Engineer: The target is a bacterial sigma-70 family RNA polymerase sigma factor, with this sequence: MREEIRRMFSEYQTREKELKILKFRITNFKGIEPDDVIKSMCLSGHEGEKVQTSGPSDRTASAALNYRRVADKLDDDLFDGLLEEYQKKKEEMDFFRFGISCLSGKLPEIITDMVIEGMEWQELSEKYEVSHSMIGKYRKKALEELETIYSIREHSDTAFMLS

The starting minibinder is: GERERVRELVEELLDFLDELGFLSKDARRAVLETIRRLRRGRISPATAAAILARLRRVVKEEVERVRRARRRARRGRRRGRRSR

The predicted pose of the binder on its target:
């Protein structure tokens, strides 16, 4: 749990980019074409492989139908997996942002600048007129408070989002 | 074409999912199922758009209703409930 929060501090911006990439993959999902798979297998094995037959035959019509069924199933599984991963990552990022909003004092503002906006400590020190040592203390306090917030995560419901 | 409309609607449904956050588990589930059905061709783009529009209205009305009730309670009408 604490290690997960620390990873979010260091990886927030990378994870945001991963969400955008996942969203793009879901929106533009095309799947795997059975014919492209067959062509790829033939091309990769052209060394010592027998002469390819051009076009489908009556026997390959049944094989093509079987490949289509398998490809459709794999495509559905892949798409569902991407969507599930997107939802899981999105919920993790949403809860983290909610957790920051619950921090005491000026910590929501400071941690947003530090983690979400990616401000370096020198810039934070200048903006808030505090030492790097104080920036470190704010980060440590935020981690401690977030650990408490994460420990009660199972009570997250519609009421807290509307408050 | 239809492929382009499907792509646009999947993106709109994902955008709505992003807006929902923790707001409603039922709405999130409905969005995800709509995306799956649209992708698989089980519903038309027109049907998916109608579902999205309906979900937006229901969620918006629920949020507004709860926020108005919470504002009344927070403002603390003195003896705002007549128990006698």
């Amino acid at each position: 749990m604490r290690e997960e929060i620390r990873r979010m501090f260091s990886e927030y911006q990378t994870r945001e980019k991963e969400l955008k990439i996942l969203k793009f993959r879901i929106t533009n999902f095309k799947g795997i074409e059975p014919d492209d798979v067959i062509k790829s297998m033939c091309l990769s094995g052209h060394e010592g492989e027998k002469v390819q037959t051009s076009g489908p035959s009556d026997r390959t019509a049944s094989a093509a139908l079987n490949y289509r069924r398998v490809a459709d199933k794999l495509d559905d599984d892949l798409f569902d997996g991407l969507l599930e991963e997107y939802q899981k990552k999105k919920e993790e990022m949403d809860f983290f942002r909610f957790g920051i909003s619950c921090l005491s004092g000026k910590l929501p503002e400071i941690i947003t600048d530090m983690v979400i906006e990616g401000m370096e400590w020198q810039e934070l020190s200048e903006k808030y007129e505090v030492s790097h040592s104080m920036i470190g203390k704010y980060r440590k306090k935020a981690l401690e408070e977030l650990e408490t917030i994460y420990s009660i995560r199972e009570h997250s419901d519609t009421a807290f989002m509307l408050s | 074409g239809e492929r382009e409309r499907v792509r646009e609607l999947v993106e709109e449904l994902l955008d709505f999912l992003d807006e929902l956050g923790f707001l409603s588990k039922d709405a999130r589930r409905a969005v995800l199922e709509t995306i799956r059905r649209l992708r698989r061709g089980r519903i038309s783009p027109a049907t998916a758009a109608a579902i999205l529009a309906r979900l937006r209205r229901v969620v918006k009305e629920e949020v507004e209703r709860v926020r108005r009730a919470r504002r009344r309670a927070r403002r603390g009408r003195r003896r705002g409930r007549r128990s006698r």

None of these binders has been made or assayed, so every structure and binding effect is a prediction.

Engineer: In the binder's loop, Gly21 grazes the target's Asp94, while Phe22 rests against its Glu91, Asp94, Phe95, Phe160 and Met161. Would Gly21→Asp with Phe22→Tyr tighten or loosen the grip on the target?

Analyst: Tighten it, by prediction, so the pair becomes the incumbent. Asp21 makes no lasting contact. Tyr22 keeps the first three partners and trades Phe160 and Met161 for the target's Phe98. Binder Arg28 gains a salt bridge to target Asp94, while binder Arg70 loses a hydrogen bond to the backbone of target Leu162. Tyrosine may suit this mixed aromatic and acidic patch, but neither mutation can be credited alone.

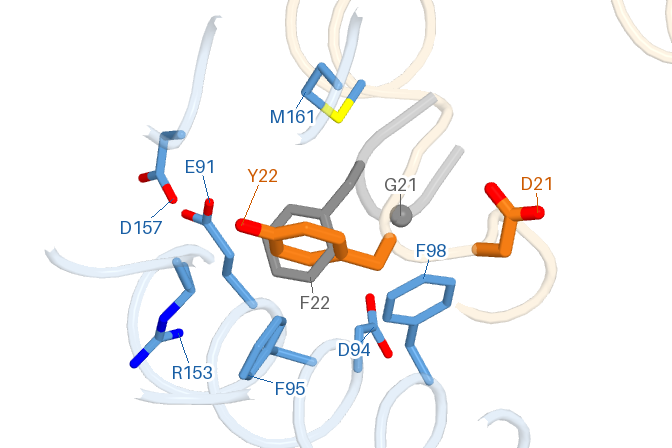
Gly21→Asp and Phe22→Tyr, with old side chains gray, new ones orange, and target residues including Glu91, Asp94, Phe95 and Phe98 blue. Dashes in these pictures mark polar contacts in a single prediction; a bond that most other predictions lack is treated as absent in the text.

Engineer: Binder Tyr22 now lies against the target's Glu91, Asp94, Phe95 and Phe98. Which direction does binding move with Tyr22→Met?

Analyst: Downward, in the model, so tyrosine stays. Met22 holds the other three partners but loses Glu91. The flexible chain may fit this surface less well, though that does not establish a need for a ring.

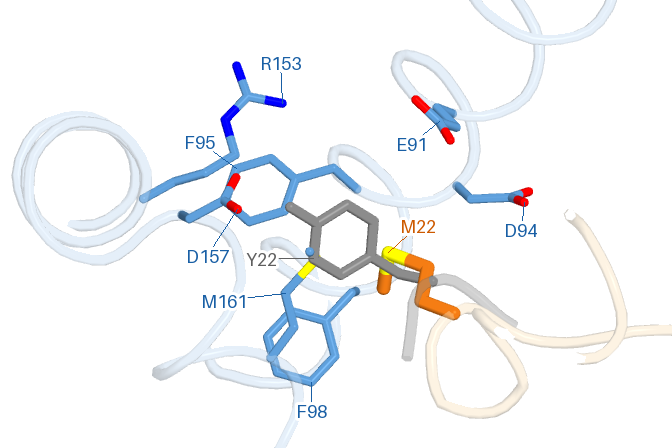
Tyr22→Met near target Glu91, Asp94, Phe95 and Phe98.

Engineer: Leu32, in the binder's second helix, sits against target Leu83 and Gln87. Is binding preserved, improved, or reduced following Leu32→Ile?

Analyst: Predicted binding is preserved, and the incumbent stands. Ile32 meets the same two residues, as seems reasonable for a hydrophobe of equal size. The backbone of binder Leu20 picks up a hydrogen bond to target Lys90, without evident benefit.

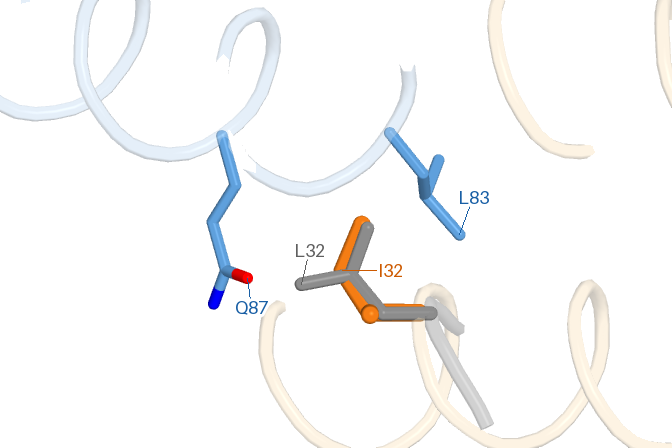
Leu32→Ile beside target Leu83 and Gln87.

Engineer: From that same leucine on target Leu83 and Gln87, which direction does the affinity move with Leu32→Tyr?

Analyst: Computed affinity goes upward, and Tyr32 joins the incumbent. Its partners are unchanged, but the broader ring may cover them more fully. Binder Asp18 also exchanges its packing against target Lys90 for a salt bridge and loses its hydrogen bond to target Tyr86, while binder Leu17 leaves that tyrosine. This rearrangement could contribute too.

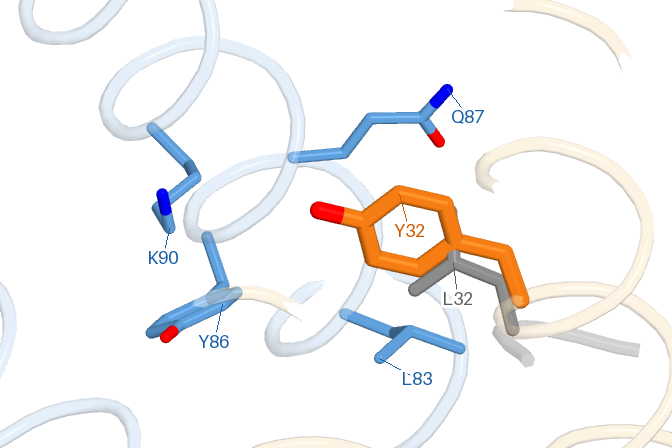
Leu32→Tyr among target Leu83, Tyr86, Gln87 and Lys90.

Engineer: Lys60, in the binder's third helix, has no stable contact with the target. Does the binder bind better with Lys60→Ala?

Analyst: Yes, it is predicted to, and the mutation is carried forward. Ala60 makes no contact either, so the interface does not explain the gain. Alanine favors helices, and removing a positive charge from such an arginine-rich chain might ease internal repulsion.

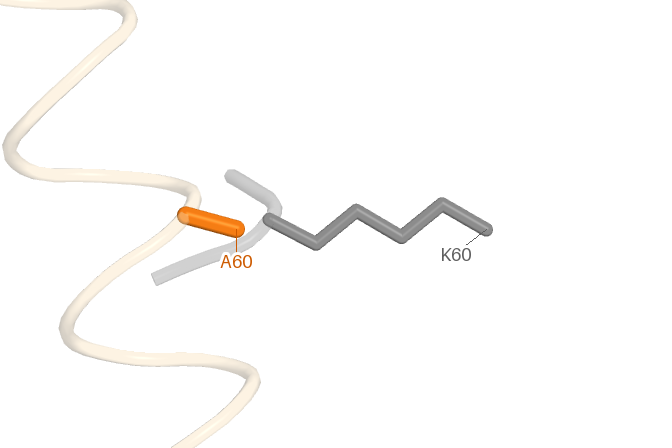
Lys60→Ala, with no target residue close enough to draw.

Engineer: Asp18, in the binder's first helix, forms salt bridges with target Lys23 and Lys90. Would Asp18→Met tighten or loosen the grip?

Analyst: Loosen it sharply, the model says, so aspartate remains. Met18 lies against the target's Leu19 and Lys90, but both salt bridges vanish. Nonpolar contact seems a poor substitute for a negative charge between two lysines.

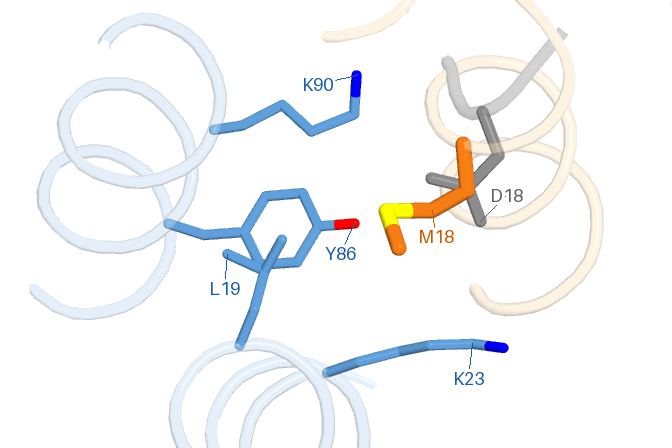
Asp18→Met among target Leu19, Lys23, Tyr86 and Lys90.

Engineer: Binder Leu14 nestles against target Lys23, Ile26 and Tyr86, and Arg40, in the binder's second helix, pairs with target Asp80. Which direction does binding move with Leu14→Ile plus Arg40→Trp?

Analyst: Steeply downward in the prediction, and both are dropped. Ile14 keeps the same neighbors. Trp40 lies on target Asp76 and Asp80 without a charge to offer them, although binder Arg36 now bridges to Asp80. The cost could come from isoleucine's branching near the backbone, from a bulky ring on an acidic patch, or from both.

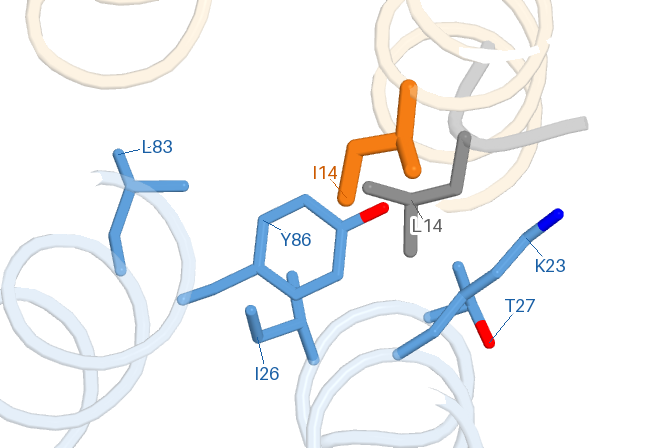
Leu14→Ile beside target Lys23, Ile26 and Tyr86.

Engineer: Glu19, in the binder's first helix, makes no persistent target contact. Is binding preserved, improved, or reduced following Glu19→Ser?

Analyst: Reduced, as modelled, so the incumbent is unchanged. Ser19 also makes none, and binder Tyr32 even adds contact with target Tyr86, so the contacts do not account for the loss. Serine's weaker preference for helices is one possible cause.

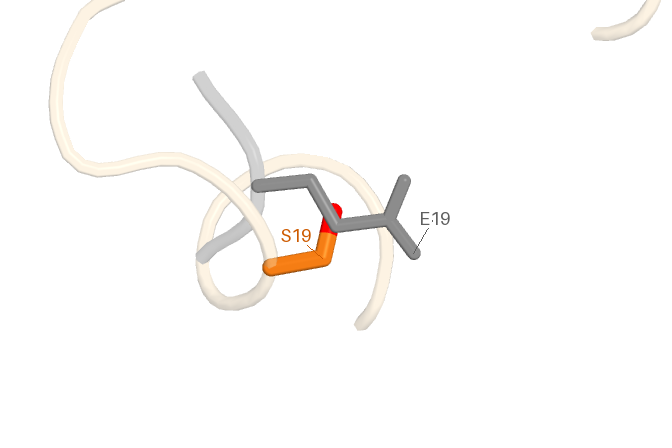
Glu19→Ser, with no target residue within drawing range.

Engineer: In the current incumbent, Tyr22 touches target Asp94, Phe95 and Phe98. Which direction does the affinity move with Tyr22→Gln?

Analyst: Expected affinity moves downward, and Tyr22 is kept. Gln22 holds no lasting contact with the target. A polar amide probably has little to offer the two phenylalanines.

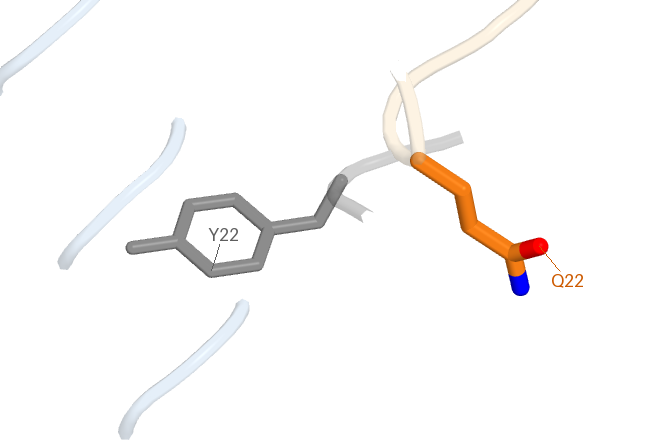
Tyr22→Gln, with the old binder laid onto the new pose and no target residue near enough to draw.

Engineer: Next to that tyrosine on target Asp94, Phe95 and Phe98, binder Leu23 also leans on Phe98. Does the binder bind better with Tyr22→Pro and Leu23→Ala together?

Analyst: No, about the same by prediction, so the incumbent holds. Pro22 touches only Phe98, and Ala23 has no stable partner. Binder Arg28 gains a salt bridge to target Asp94, while binder Asp18 loses its bridge to target Lys23. Proline may stiffen the loop enough to offset the lost packing, but the two effects cannot be separated. An aromatic residue at 22 is apparently not indispensable.

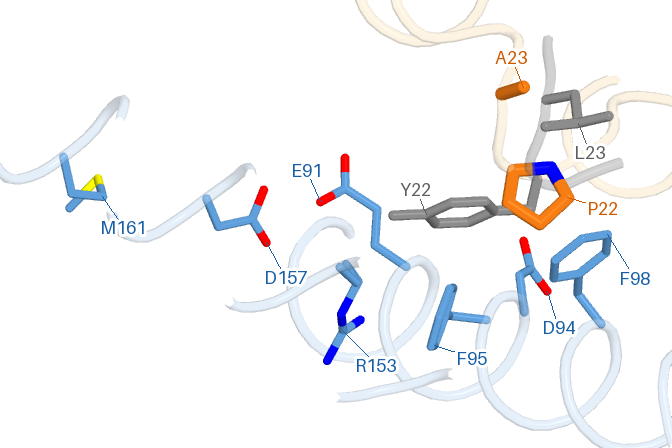
Tyr22→Pro and Leu23→Ala near target Asp94, Phe95 and Phe98.

Engineer: Glu11, in the binder's first helix, rests on target Thr27. Would Glu11→Gln tighten or loosen the grip?

Analyst: Neither, likely, on the computed result, and it is not adopted. Gln11 keeps the contact and adds a hydrogen bond to Thr27, while binder Arg28 meets target Asp94 in a salt bridge. Threonine is neutral, so the charge at position 11 probably matters little.

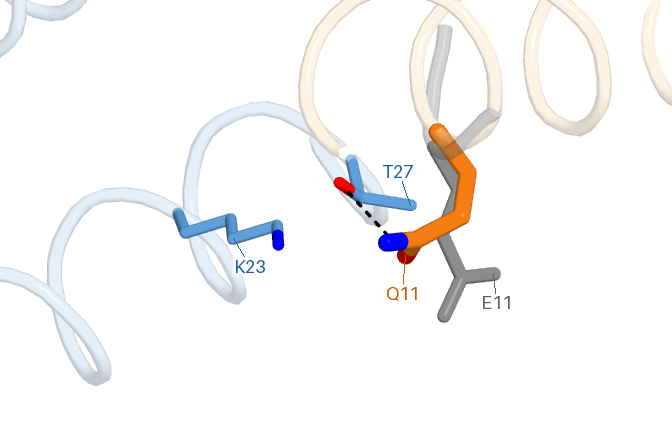
Glu11→Gln near target Lys23 and Thr27.

Engineer: Arg3, in the binder's first helix, has no regular target partner, whereas binder Asp18 bridges target Lys23 and Lys90. Which direction does binding move with Arg3→Lys and Asp18→Phe?

Analyst: Far downward in the model, and the incumbent stays. The variant has no reliably predicted placement on the target, so its contacts cannot be read. Losing the aspartate is the likelier cause, given the methionine result, although this step does not isolate it.

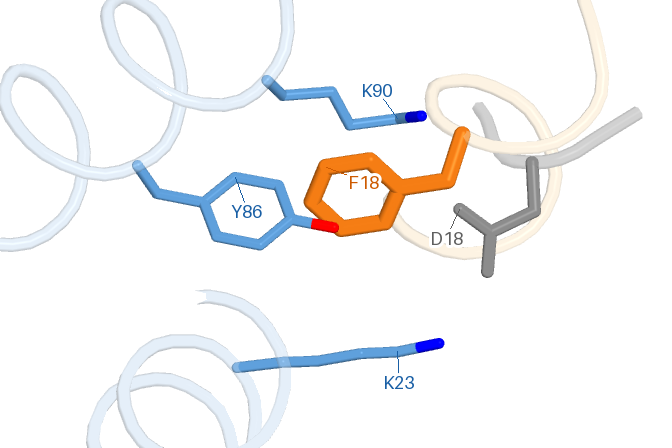
Asp18→Phe, with the variant laid onto the earlier design's pose near target Lys23, Tyr86 and Lys90.

Engineer: Arg71, in the binder's third helix, has no sustained contact with the target. Is binding preserved, improved, or reduced following Arg71→Glu?

Analyst: Preserved, according to the prediction, and Arg71 is retained. Glu71 also stays clear, while binder Tyr32 adds contact with target Tyr86. Even a charge reversal seems tolerated here, so lowering the binder's positive charge cannot by itself explain the gain from Ala60.

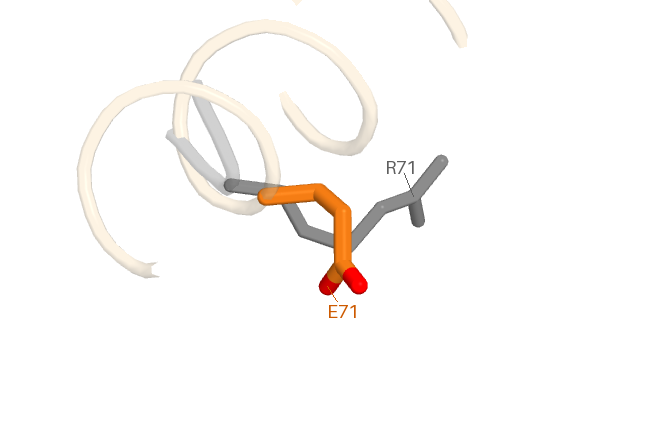
Arg71→Glu, with the old binder laid onto the new pose and no target residue close enough to show.

Engineer: Returning to binder Glu11 on target Thr27, which direction does the affinity move with Glu11→Asp?

Analyst: Nowhere; modelled affinity stays put, as does the incumbent. The shorter Asp11 still reaches Thr27, and binder Arg28 again contacts and pairs with target Asp94. Position 11 appears to accept modest changes in length as well as charge.

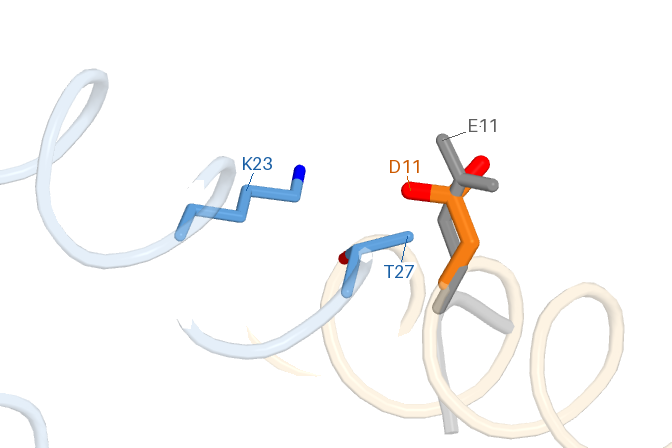
Glu11→Asp near target Lys23 and Thr27.

Engineer: In the incumbent, Arg28 of the second helix only brushes target Glu91. Does the binder bind better with Arg28→Tyr?

Analyst: No, it is predicted to bind worse, so arginine stays. Tyr28 forms a hydrogen bond to target Asp94, but the positive charge is gone. Arginine may help through attraction to Glu91 and Asp94 even without a fixed salt bridge.

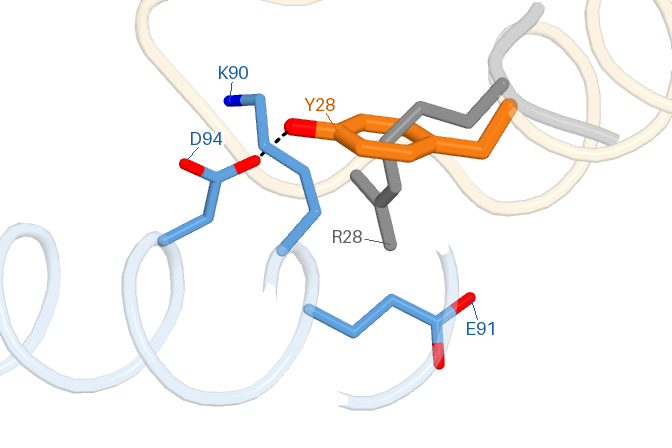
Arg28→Tyr near target Lys90, Glu91 and Asp94.

Engineer: Binder Leu14 is still tucked against target Lys23, Ile26 and Tyr86. Would Leu14→Glu tighten or loosen the grip?

Analyst: Loosen it greatly, by prediction, and leucine is kept. The model finds no dependable binding arrangement. Despite the nearby lysine, this site probably needs a well-fitting hydrophobe, and burying a carboxylate against Ile26 and Tyr86 would be costly.

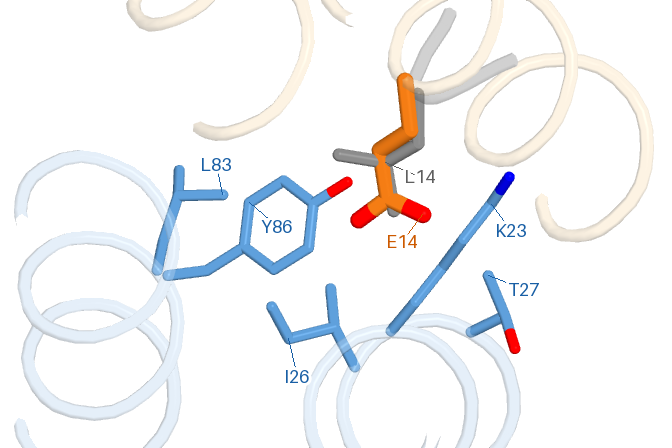
Leu14→Glu, with the variant laid onto the earlier design's pose beside target Lys23, Ile26 and Tyr86.

Engineer: Arg36, in the binder's second helix, lies along target Leu83 and hydrogen bonds to target Gln87. Which direction does binding move with Arg36→His?

Analyst: Predicted binding moves downward, leaving the incumbent in place. His36 keeps Leu83 and both touches and hydrogen bonds to target Asp80, but loses Gln87. Being shorter and mostly neutral, histidine may lack the reach and charge that suit this surface.

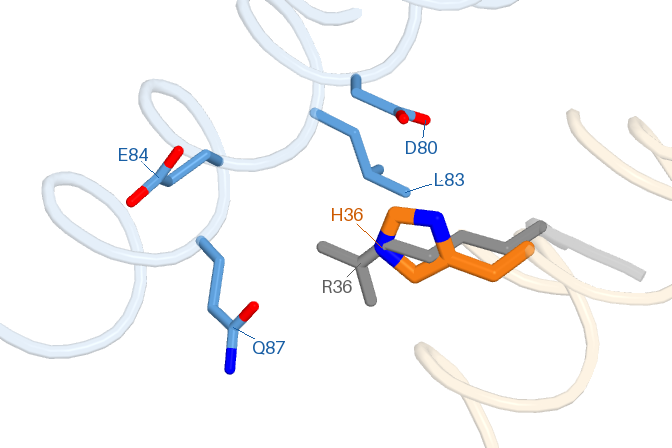
Arg36→His among target Asp80, Leu83, Glu84 and Gln87.

Engineer: Which design comes out best overall?

Analyst: The one carrying Gly21→Asp, Phe22→Tyr, Leu32→Tyr and Lys60→Ala. It has a confidently modelled interface and is predicted to bind far better than the start. Its sequence is: GERERVRELVEELLDFLDELDYLSKDARRAVYETIRRLRRGRISPATAAAILARLRRVVAEEVERVRRARRRARRGRRRGRRSR

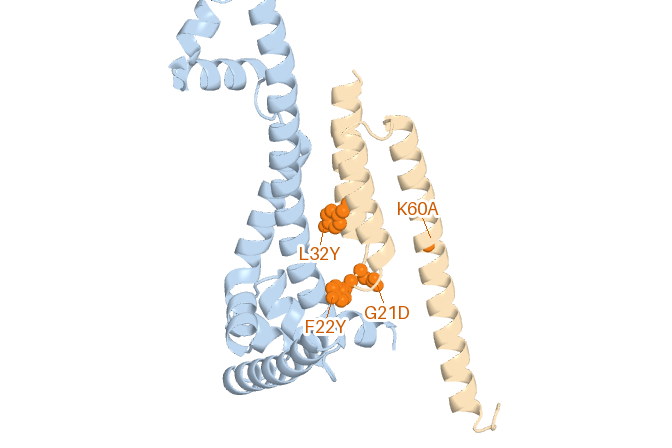
The whole final complex, with the target pale blue, the binder pale orange, and side chains that differ from the start as orange spheres.

Engineer: What does this target want from a binder?

Analyst: The predictions favor hydrophobic packing flanked by matched charges. On the binder's first helix, that means leucine at 14 against target Ile26 and Tyr86, and aspartate at 18 between target Lys23 and Lys90. Binder Asp15 also pairs with that Lys23, though it is never varied.

In the loop, tyrosine at 22 does better than methionine or glutamine against target Phe95 and Phe98, although proline with a neighboring alanine matches it. On the second helix, the predictions prefer tyrosine at 32 over target Leu83 and Gln87, and arginine at 28 and 36. Binder Ile35 and Arg39 cover target Phe79, and binder Arg39 and Arg40 pair with target Asp76 and Asp80, but their individual contributions remain unresolved.

Binder positions 11 and 71 look tolerant, while Ala60 and Glu19 are favored without touching the target. Above all, the predictions argue against a charge at 14, a hydrophobe at 18, and combining isoleucine at 14 with tryptophan at 40.